Designing a Minibinder for Leptospira Protein LBJ_1240

The target is LBJ_1240, a UPF0235 family protein from Leptospira borgpetersenii serovar Hardjo-bovis.

Target sequence: MKFTVRVKPNSKKIFFRKEEDGSVTIAVREPALEGKANEAVIETISREMKIPKRKIRIVSGEKGKKKTIEIDP

Starting binder, a helical minibinder of 84 residues: GLFRAKREIRELARQGLSEEELKRRMREVVRKYGEGVSEKHLEEGIIFAADDPESAEEMVEDFVDQVDVLFKYAREEAEKAANQ

A model of the two together, with the target as the first chain:
Amino acid sequence: MKFTVRVKPNSKKIFFRKEEDGSVTIAVREPALEGKANEAVIETISREMKIPKRKIRIVSGEKGKKKTIEIDP
Amino acid sequence: GLFRAKREIRELARQGLSEEELKRRMREVVRKYGEGVSEKHLEEGIIFAADDPESAEEMVEDFVDQVDVLFKYAREEAEKAANQ
């Protein structure tokens, strides 16, 4: 399964919001520096979707706000 | 400082700049006010903000959100050096 995430780093409001187009907007407290927001995105998806972190990968957009996520079967 | 950097960066959104020129100008403002800001971190913030922007305003605000962190990290590094 693949889907798009748009990341809002360094946010005071933490949320996971499914958009009408099937993408997800994730706000995290961590900055978009040194991979910190990416770690928080994976943890957020794991928690919200009840999926082990080892099954969650960022397959594109690792440095950007728009990321493609893949969930292993 | 930080307030002036953020203000000057936001003003760039109104100047009709190309994406490449906006990146260049945002770097210049951070270098002007951000003593000790890591060049690596500055580029990470630029790359993030320039990823799929819908407008100059979005790119600028995404970058402004990172400027707080850039200056915070520079301050923390300066404090570590002073304690050695």

The site is mostly loops. One stretch of the target supplies Arg6, Val7, Pro9 and Asn10, another runs from Pro31 to Lys36, and a third from Lys63 to Lys66. The binder faces them with its third and fourth helices and the connecting loop. All structures and binding effects described here are inferred by computation rather than observed. Each trial mutates the best design so far, the incumbent, and is compared with it.

What happens when binder Ile47 goes to Val and Glu58 to Gln? Predicted affinity is about the same, and the incumbent stays. In helix 3, valine rests against target Lys63, which isoleucine only grazed. In helix 4, neutral glutamine gives up the salt bridge to target Arg6. The effects may cancel, or both may be small.

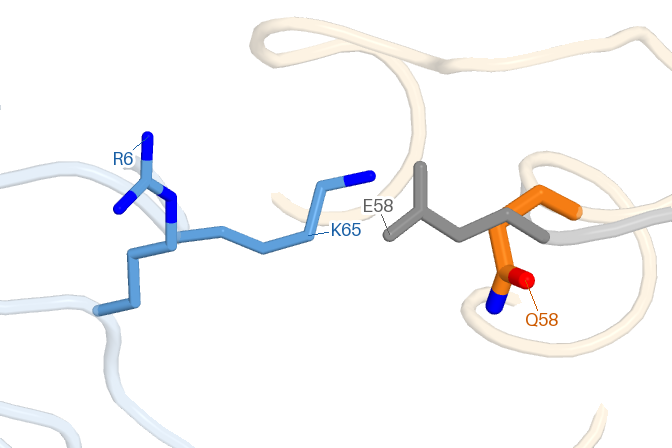
Glu58 to Gln near target Arg6 and Lys65, with the old side chain gray, the new one orange and target residues blue. These views use one predicted model apiece and draw its polar contacts as dashes; the text goes by what most predictions agree on, which may be fewer bonds.

How does the binder respond to Asp52 to Ala, in its loop? It scores level with the incumbent, which remains. Aspartate formed salt bridges with target Arg6 and Lys66, while alanine simply lies against Lys66. These charge pairs seem dispensable, perhaps because water competes for them.

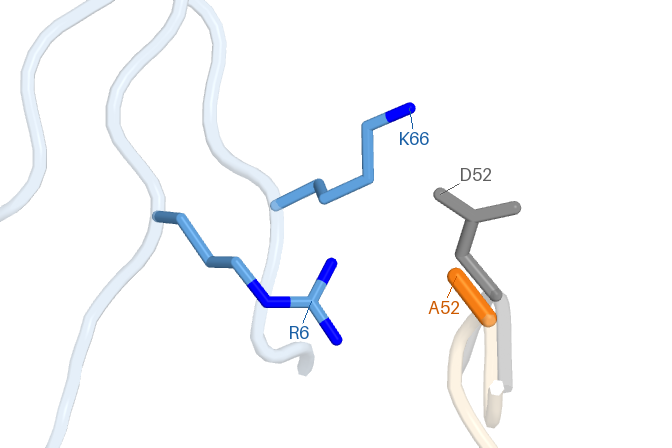
Asp52 to Ala beside target Arg6 and Lys66.

What about Phe48 to Tyr, in the binder's third helix? The mutation is expected to hurt and is not kept. Phenylalanine nestles among target Pro9, Ala32, Gly64 and Lys65. The tyrosine variant cannot be placed reliably, so its contacts are unknown and any structural explanation is doubtful.

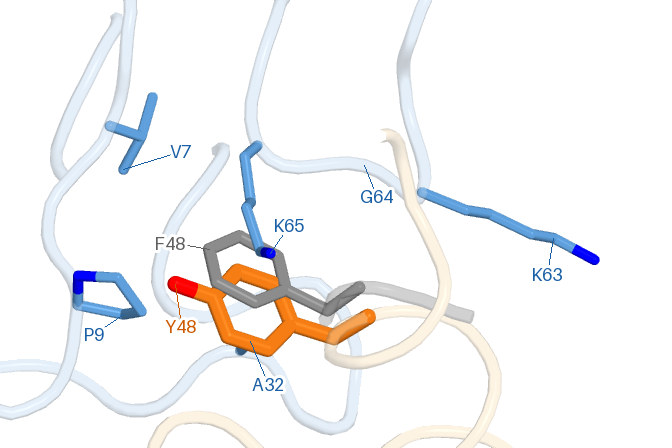
Phe48 to Tyr among target Val7, Pro9, Ala32, Gly64 and Lys65.

What does Asp51 to Ser do in the binder's loop? It is predicted to boost binding, and this design becomes the incumbent. Serine keeps aspartate's contact with target Gly64 and its hydrogen bonds with Lys65, but lets go of the Lys66 backbone. A small, neutral hydroxyl may fit this close approach to the target's main chain more comfortably than a carboxylate.

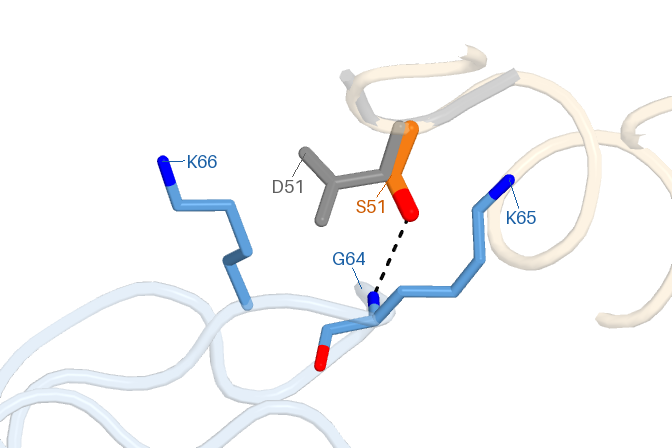
Asp51 to Ser beside target Gly64, Lys65 and Lys66.

And if binder Ser51 goes to Asn while Asp52 goes to Glu? Predicted affinity is far lower, so both are dropped. Asparagine restores the hydrogen bond to the target's Lys66 backbone, and glutamate keeps the salt bridge to Lys66 but loses Arg6. Two larger side chains may crowd the loop, though this trial cannot divide the blame.

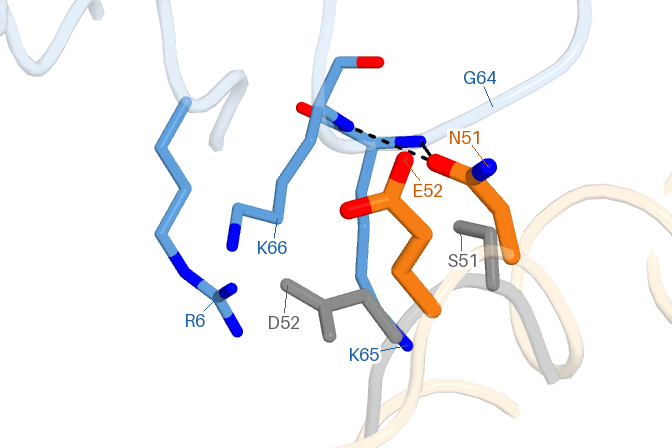
Ser51 to Asn and Asp52 to Glu near target Arg6, Gly64, Lys65 and Lys66.

How does Leu70 to Tyr fare in the binder's fourth helix? It scores below the incumbent and is set aside. Both side chains touch target Leu33, but with tyrosine present, binder Val69 loses Leu33 and His41 shifts its packing from target Glu34 to Leu33. The bulkier ring may disturb its neighbors' fit, despite new polar contacts elsewhere.

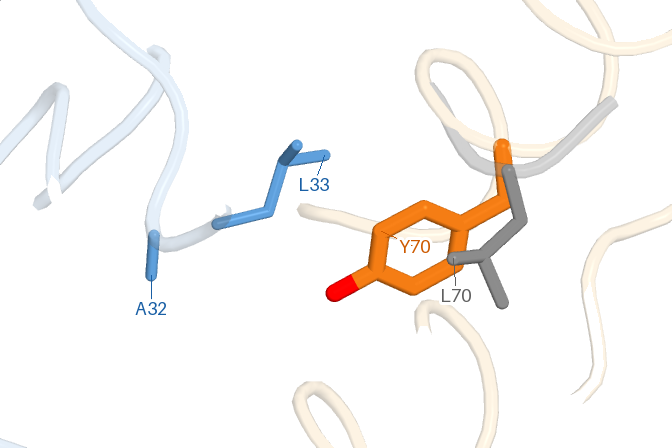
Leu70 to Tyr near target Ala32 and Leu33.

What comes of pairing Phe48 to Tyr with Gln66 to Ile in the binder? The pair is predicted to diminish binding, and the incumbent holds. Tyrosine keeps the ring's contacts and adds a hydrogen bond to the backbone of target Val7. In helix 4, isoleucine cannot replace glutamine's hydrogen bonds to target Asn10 and the Ala32 backbone, and it only brushes Leu33. Either mutation could be responsible.

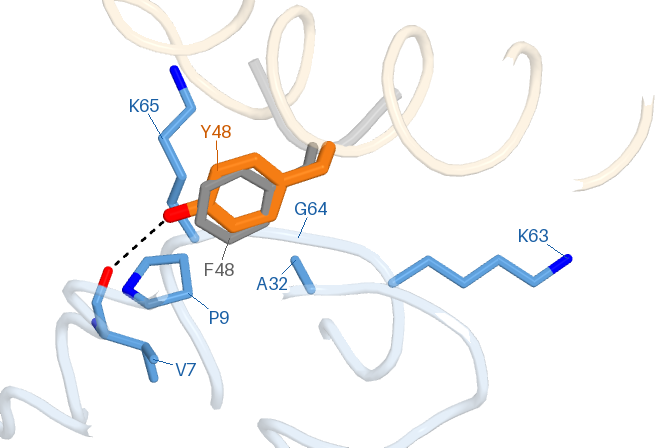
Phe48 to Tyr among target Val7, Pro9, Ala32, Gly64 and Lys65.

What if binder Gln66 goes to Phe? This is expected to hurt, so glutamine stays. The ring lies against target Ala32 and Leu33 but forfeits the hydrogen bonds to Asn10 and Ala32. Binder Leu70 and Tyr73 also come away from Leu33, and Glu44 loses its bond to the target's Glu34 backbone. The position seems to suit a polar group that can satisfy the target's loops.

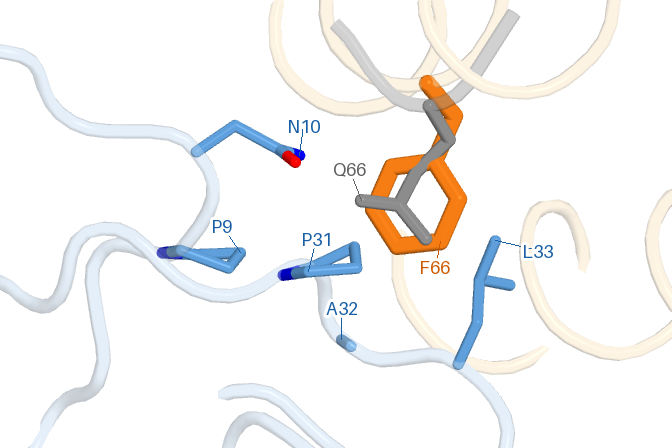
Gln66 to Phe near target Asn10, Pro31, Ala32 and Leu33.

Where do Ile47 to Met and Ala49 to Phe, both in helix 3, take the binder? The design scores far below the incumbent and is discarded. Methionine meets target Lys63 as isoleucine did. Phenylalanine reaches target Pro9 and Ala32, but alanine's backbone hydrogen bond to Lys65 disappears, as does binder Ser51's hold on Gly64 and Lys65. Although binder Phe48 gains contacts, the new ring plausibly displaces the loop; neither mutation is tested alone.

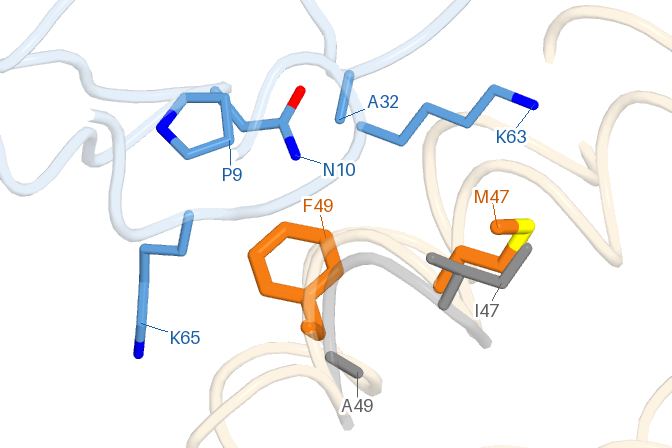
Ala49 to Phe and Ile47 to Met near target Pro9, Ala32, Lys63 and Lys65.

What does Phe48 to Tyr do by itself, now that the binder carries Ser51? Predicted affinity is much lower, and phenylalanine is retained. Tyrosine touches the same target residues, Pro9, Ala32, Gly64 and Lys65, so the contacts do not explain the drop. One possibility is that a hydroxyl is costly to bury in this largely nonpolar pocket.

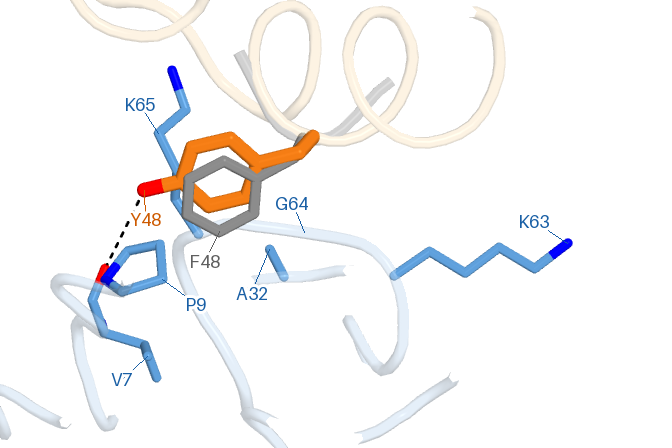
Phe48 to Tyr with target Val7, Pro9, Ala32, Gly64 and Lys65 around it.

What follows from Asp65 to Asn and Lys80 to Arg, both in the binder's fourth helix? Together they are expected to help, and both enter the incumbent. Aspartate made only glancing contact with target Asn10, whereas Asn65 hydrogen bonds with it through both residues' backbones. Position 80 has no lasting target contact either way. The amide, which can donate as well as accept hydrogen bonds, is the likelier cause, but it is not isolated.

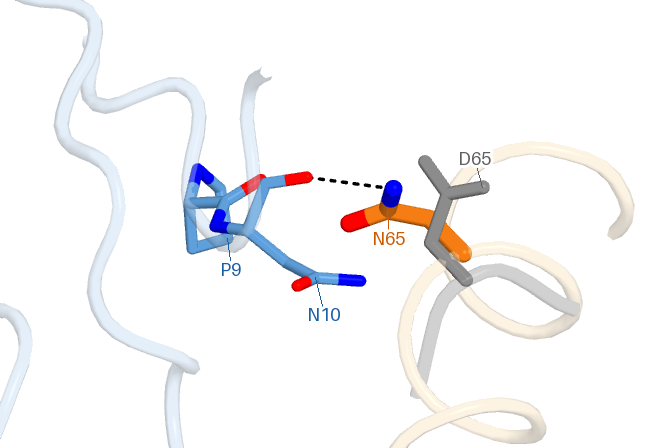
Asp65 to Asn beside target Pro9 and Asn10.

How does binder Ser51 to Asn behave alone? It is predicted to diminish binding, so serine remains. Asparagine again adds a hydrogen bond to the target's Lys66 backbone, while binder Glu44 loses target Leu33 and binder Asn65 loses its bond to the Asn10 backbone. Both aspartate and asparagine reach Lys66 and score below serine, which suggests that small size matters more than the extra bond.

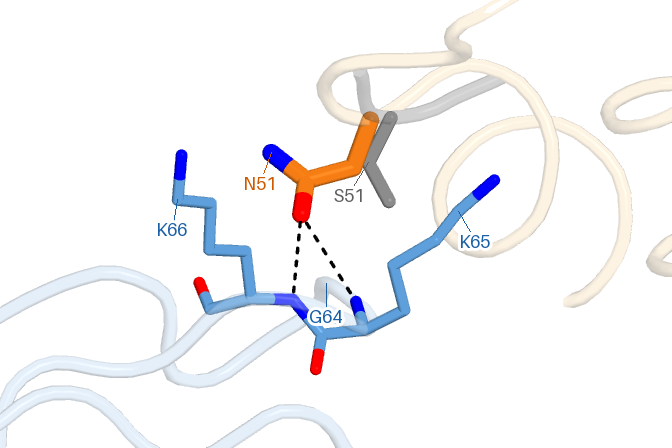
Ser51 to Asn beside target Gly64, Lys65 and Lys66.

What about Gly45 to Ala together with Asp52 to Glu in the binder? The pair scores above the incumbent and replaces it. Alanine, like glycine, just skims target Leu33. Glutamate only grazes target Lys65 and Lys66, where aspartate lay against Lys66, and binder Glu58 gains a salt bridge to Lys65. Alanine may steady helix 3, since it favors helices more than glycine does, but the credit cannot be assigned.

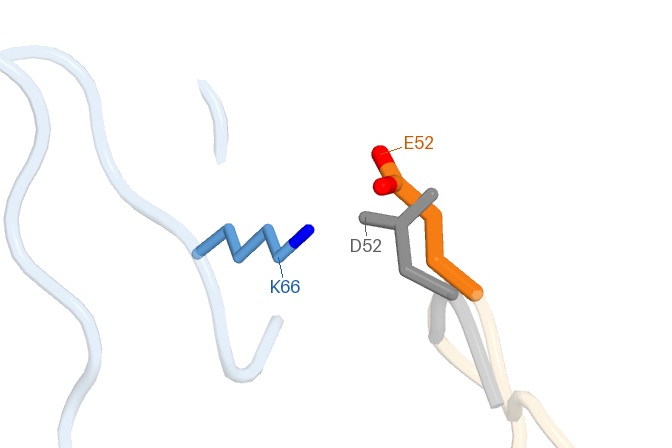
Asp52 to Glu beside target Lys66.

What is the effect of Ile47 to Pro in the binder? Predicted affinity falls steeply, and the mutation is rejected. Isoleucine leaned on target Lys63, which proline scarcely reaches. Proline also lacks the backbone hydrogen that a helix needs, so it probably distorts helix 3 right beside binder Phe48.

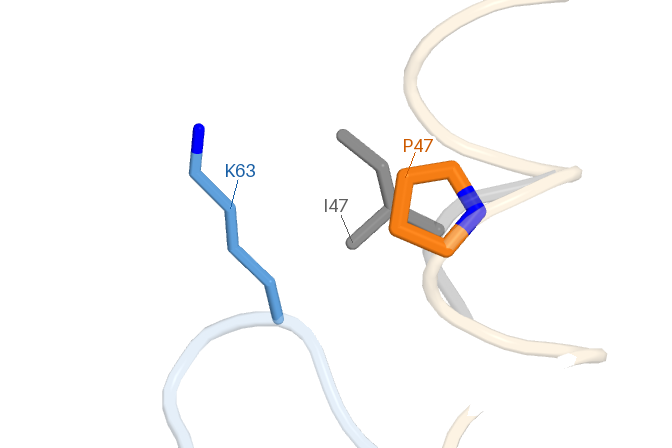
Ile47 to Pro beside target Lys63.

And binder Ala45 to Leu? It is predicted to boost binding and is carried forward. Where alanine hardly reached target Leu33, leucine settles against both Ala32 and Leu33. Binder Gln66 gains contact with target Pro9 and Asp68 hydrogen bonds to Asn10, although Leu70 leaves Leu33. Leucine appears to fill a nonpolar gap while still suiting the helix.

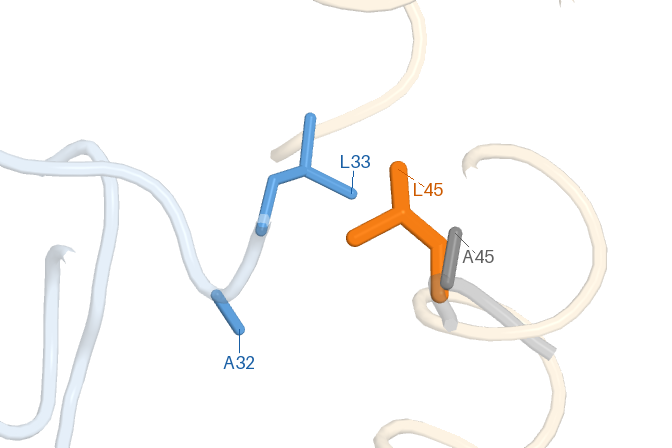
Ala45 to Leu beside target Ala32 and Leu33.

What happens with Phe48 to Asp in the binder? It scores far below the incumbent, which stands. The ring touched target Val7, Pro9, Ala32, Gly64 and Lys65; aspartate keeps only Ala32 and a backbone hydrogen bond to Lys65. The binder's Glu58 salt bridge and Asp68 hydrogen bond go too. Despite the nearby lysines, a short, charged side chain seems poorly matched to this pocket.

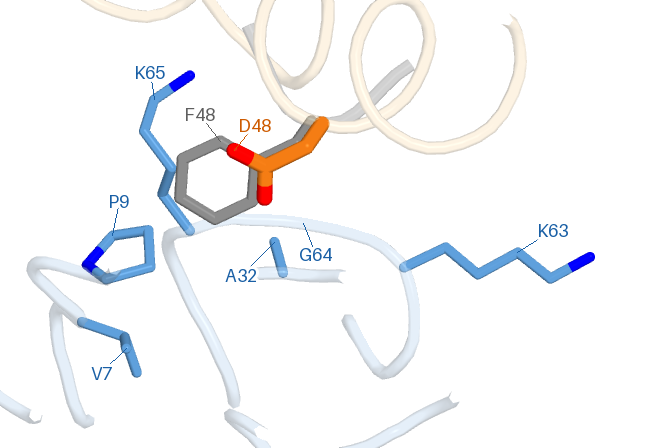
Phe48 to Asp among target Val7, Pro9, Ala32, Gly64 and Lys65.

How does the same position respond to Phe48 to Gln? This is expected to hurt, though less severely, and is not adopted. Glutamine reaches target Ala32 and Lys65 but misses Val7, Pro9 and Gly64, and binder Asp68 again loses Asn10. Being longer and neutral may soften the penalty, yet every replacement tried here brings a polar group to a place that seems to prefer a plain ring.

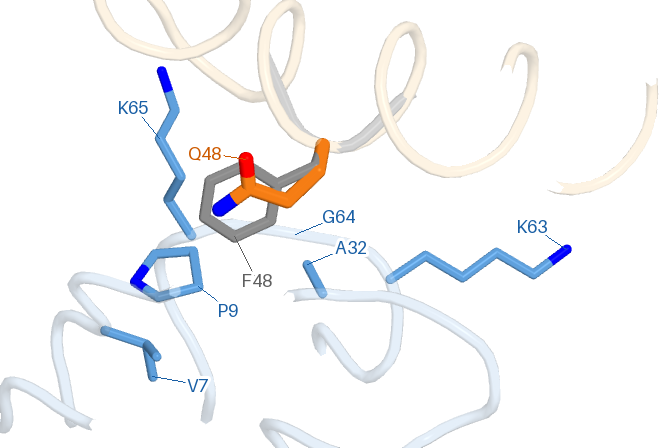
Phe48 to Gln among target Val7, Pro9, Ala32, Gly64 and Lys65.

What does His41 to Trp do in the binder's third helix? Predicted affinity is lower, and histidine stays. Tryptophan preserves the contacts with target Leu33 and Glu34, including the hydrogen bond to Glu34. However, binder Ile47 slips off target Lys63 and Val69 off Leu33, so the larger ring may nudge the binder out of position.

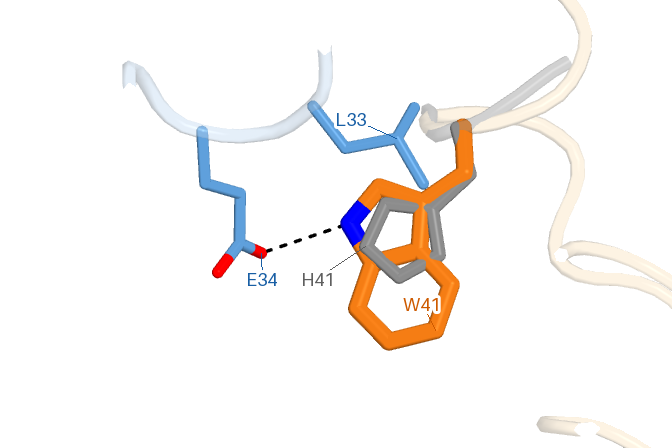
His41 to Trp beside target Leu33 and Glu34.

What if binder Ser51 goes to Asp and Gln66 to Phe? The pair is predicted to diminish binding sharply, and neither is kept. Aspartate regains the target's Lys66 backbone, but its own backbone no longer bonds to Lys65. Phenylalanine touches target Pro9 and Asn10 while surrendering the hydrogen bond to Ala32, and binder Asp68 loses Asn10. Each residue was disfavored in an earlier single comparison, so both probably contribute.

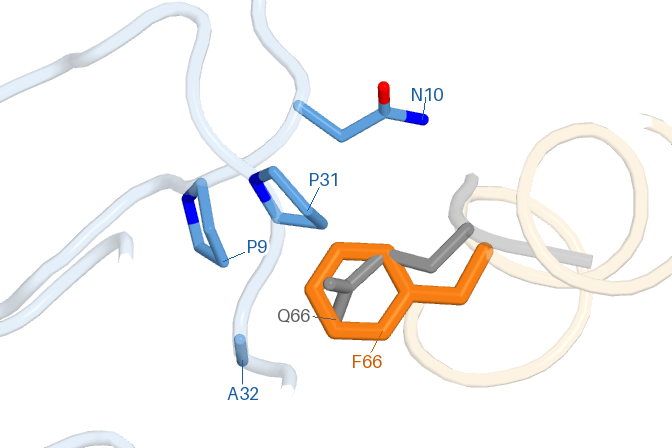
Gln66 to Phe near target Pro9, Asn10, Pro31 and Ala32.

The best design overall is the incumbent that emerges from Ala45 to Leu. Relative to the start, it carries Gly45 to Leu, Asp51 to Ser, Asp52 to Glu, Asp65 to Asn and Lys80 to Arg. Its predicted affinity is far higher, and its interface is modelled with confidence.

Final binder sequence: GLFRAKREIRELARQGLSEEELKRRMREVVRKYGEGVSEKHLEELIIFAASEPESAEEMVEDFVNQVDVLFKYAREEAERAANQ

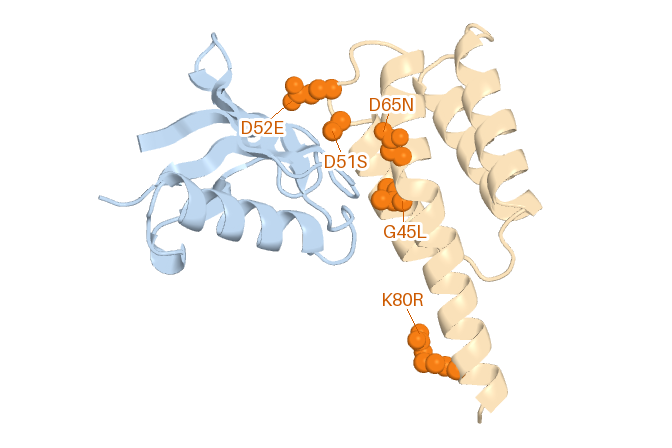
The final complex, with the target pale blue, the binder pale orange and side chains that differ from the start as orange spheres.

So what does this target want from a binder? The predictions favor a nonpolar center, with binder Phe48 in the pocket formed by target Val7, Pro9, Ala32, Gly64 and Lys65, and Leu45 against target Ala32 and Leu33. Binder His41, Glu44, Val69 and Tyr73 surround Leu33, with His41 hydrogen bonding to target Glu34 and Tyr73 to Lys36.

Around that center, the predictions favor compact side chains and well-placed hydrogen bonds. Binder Ala49 and Ser51 hold target Lys65, Gln66 bonds to the target's Ala32 backbone, and Asn65 and Asp68 engage target Asn10. Binder Glu52 pairs with target Lys66, and Glu58 and Asp62 with Lys65, although the earlier salt bridges at positions 52 and 58 could be removed with little predicted change.

The predictions argue against polar or charged groups at binder position 48, proline at 47, aspartate or asparagine at 51, and nonpolar replacements for Gln66. They also disfavor larger rings at 41 and 70, and probably at 49, where the added bulk appears to cost neighboring residues their contacts.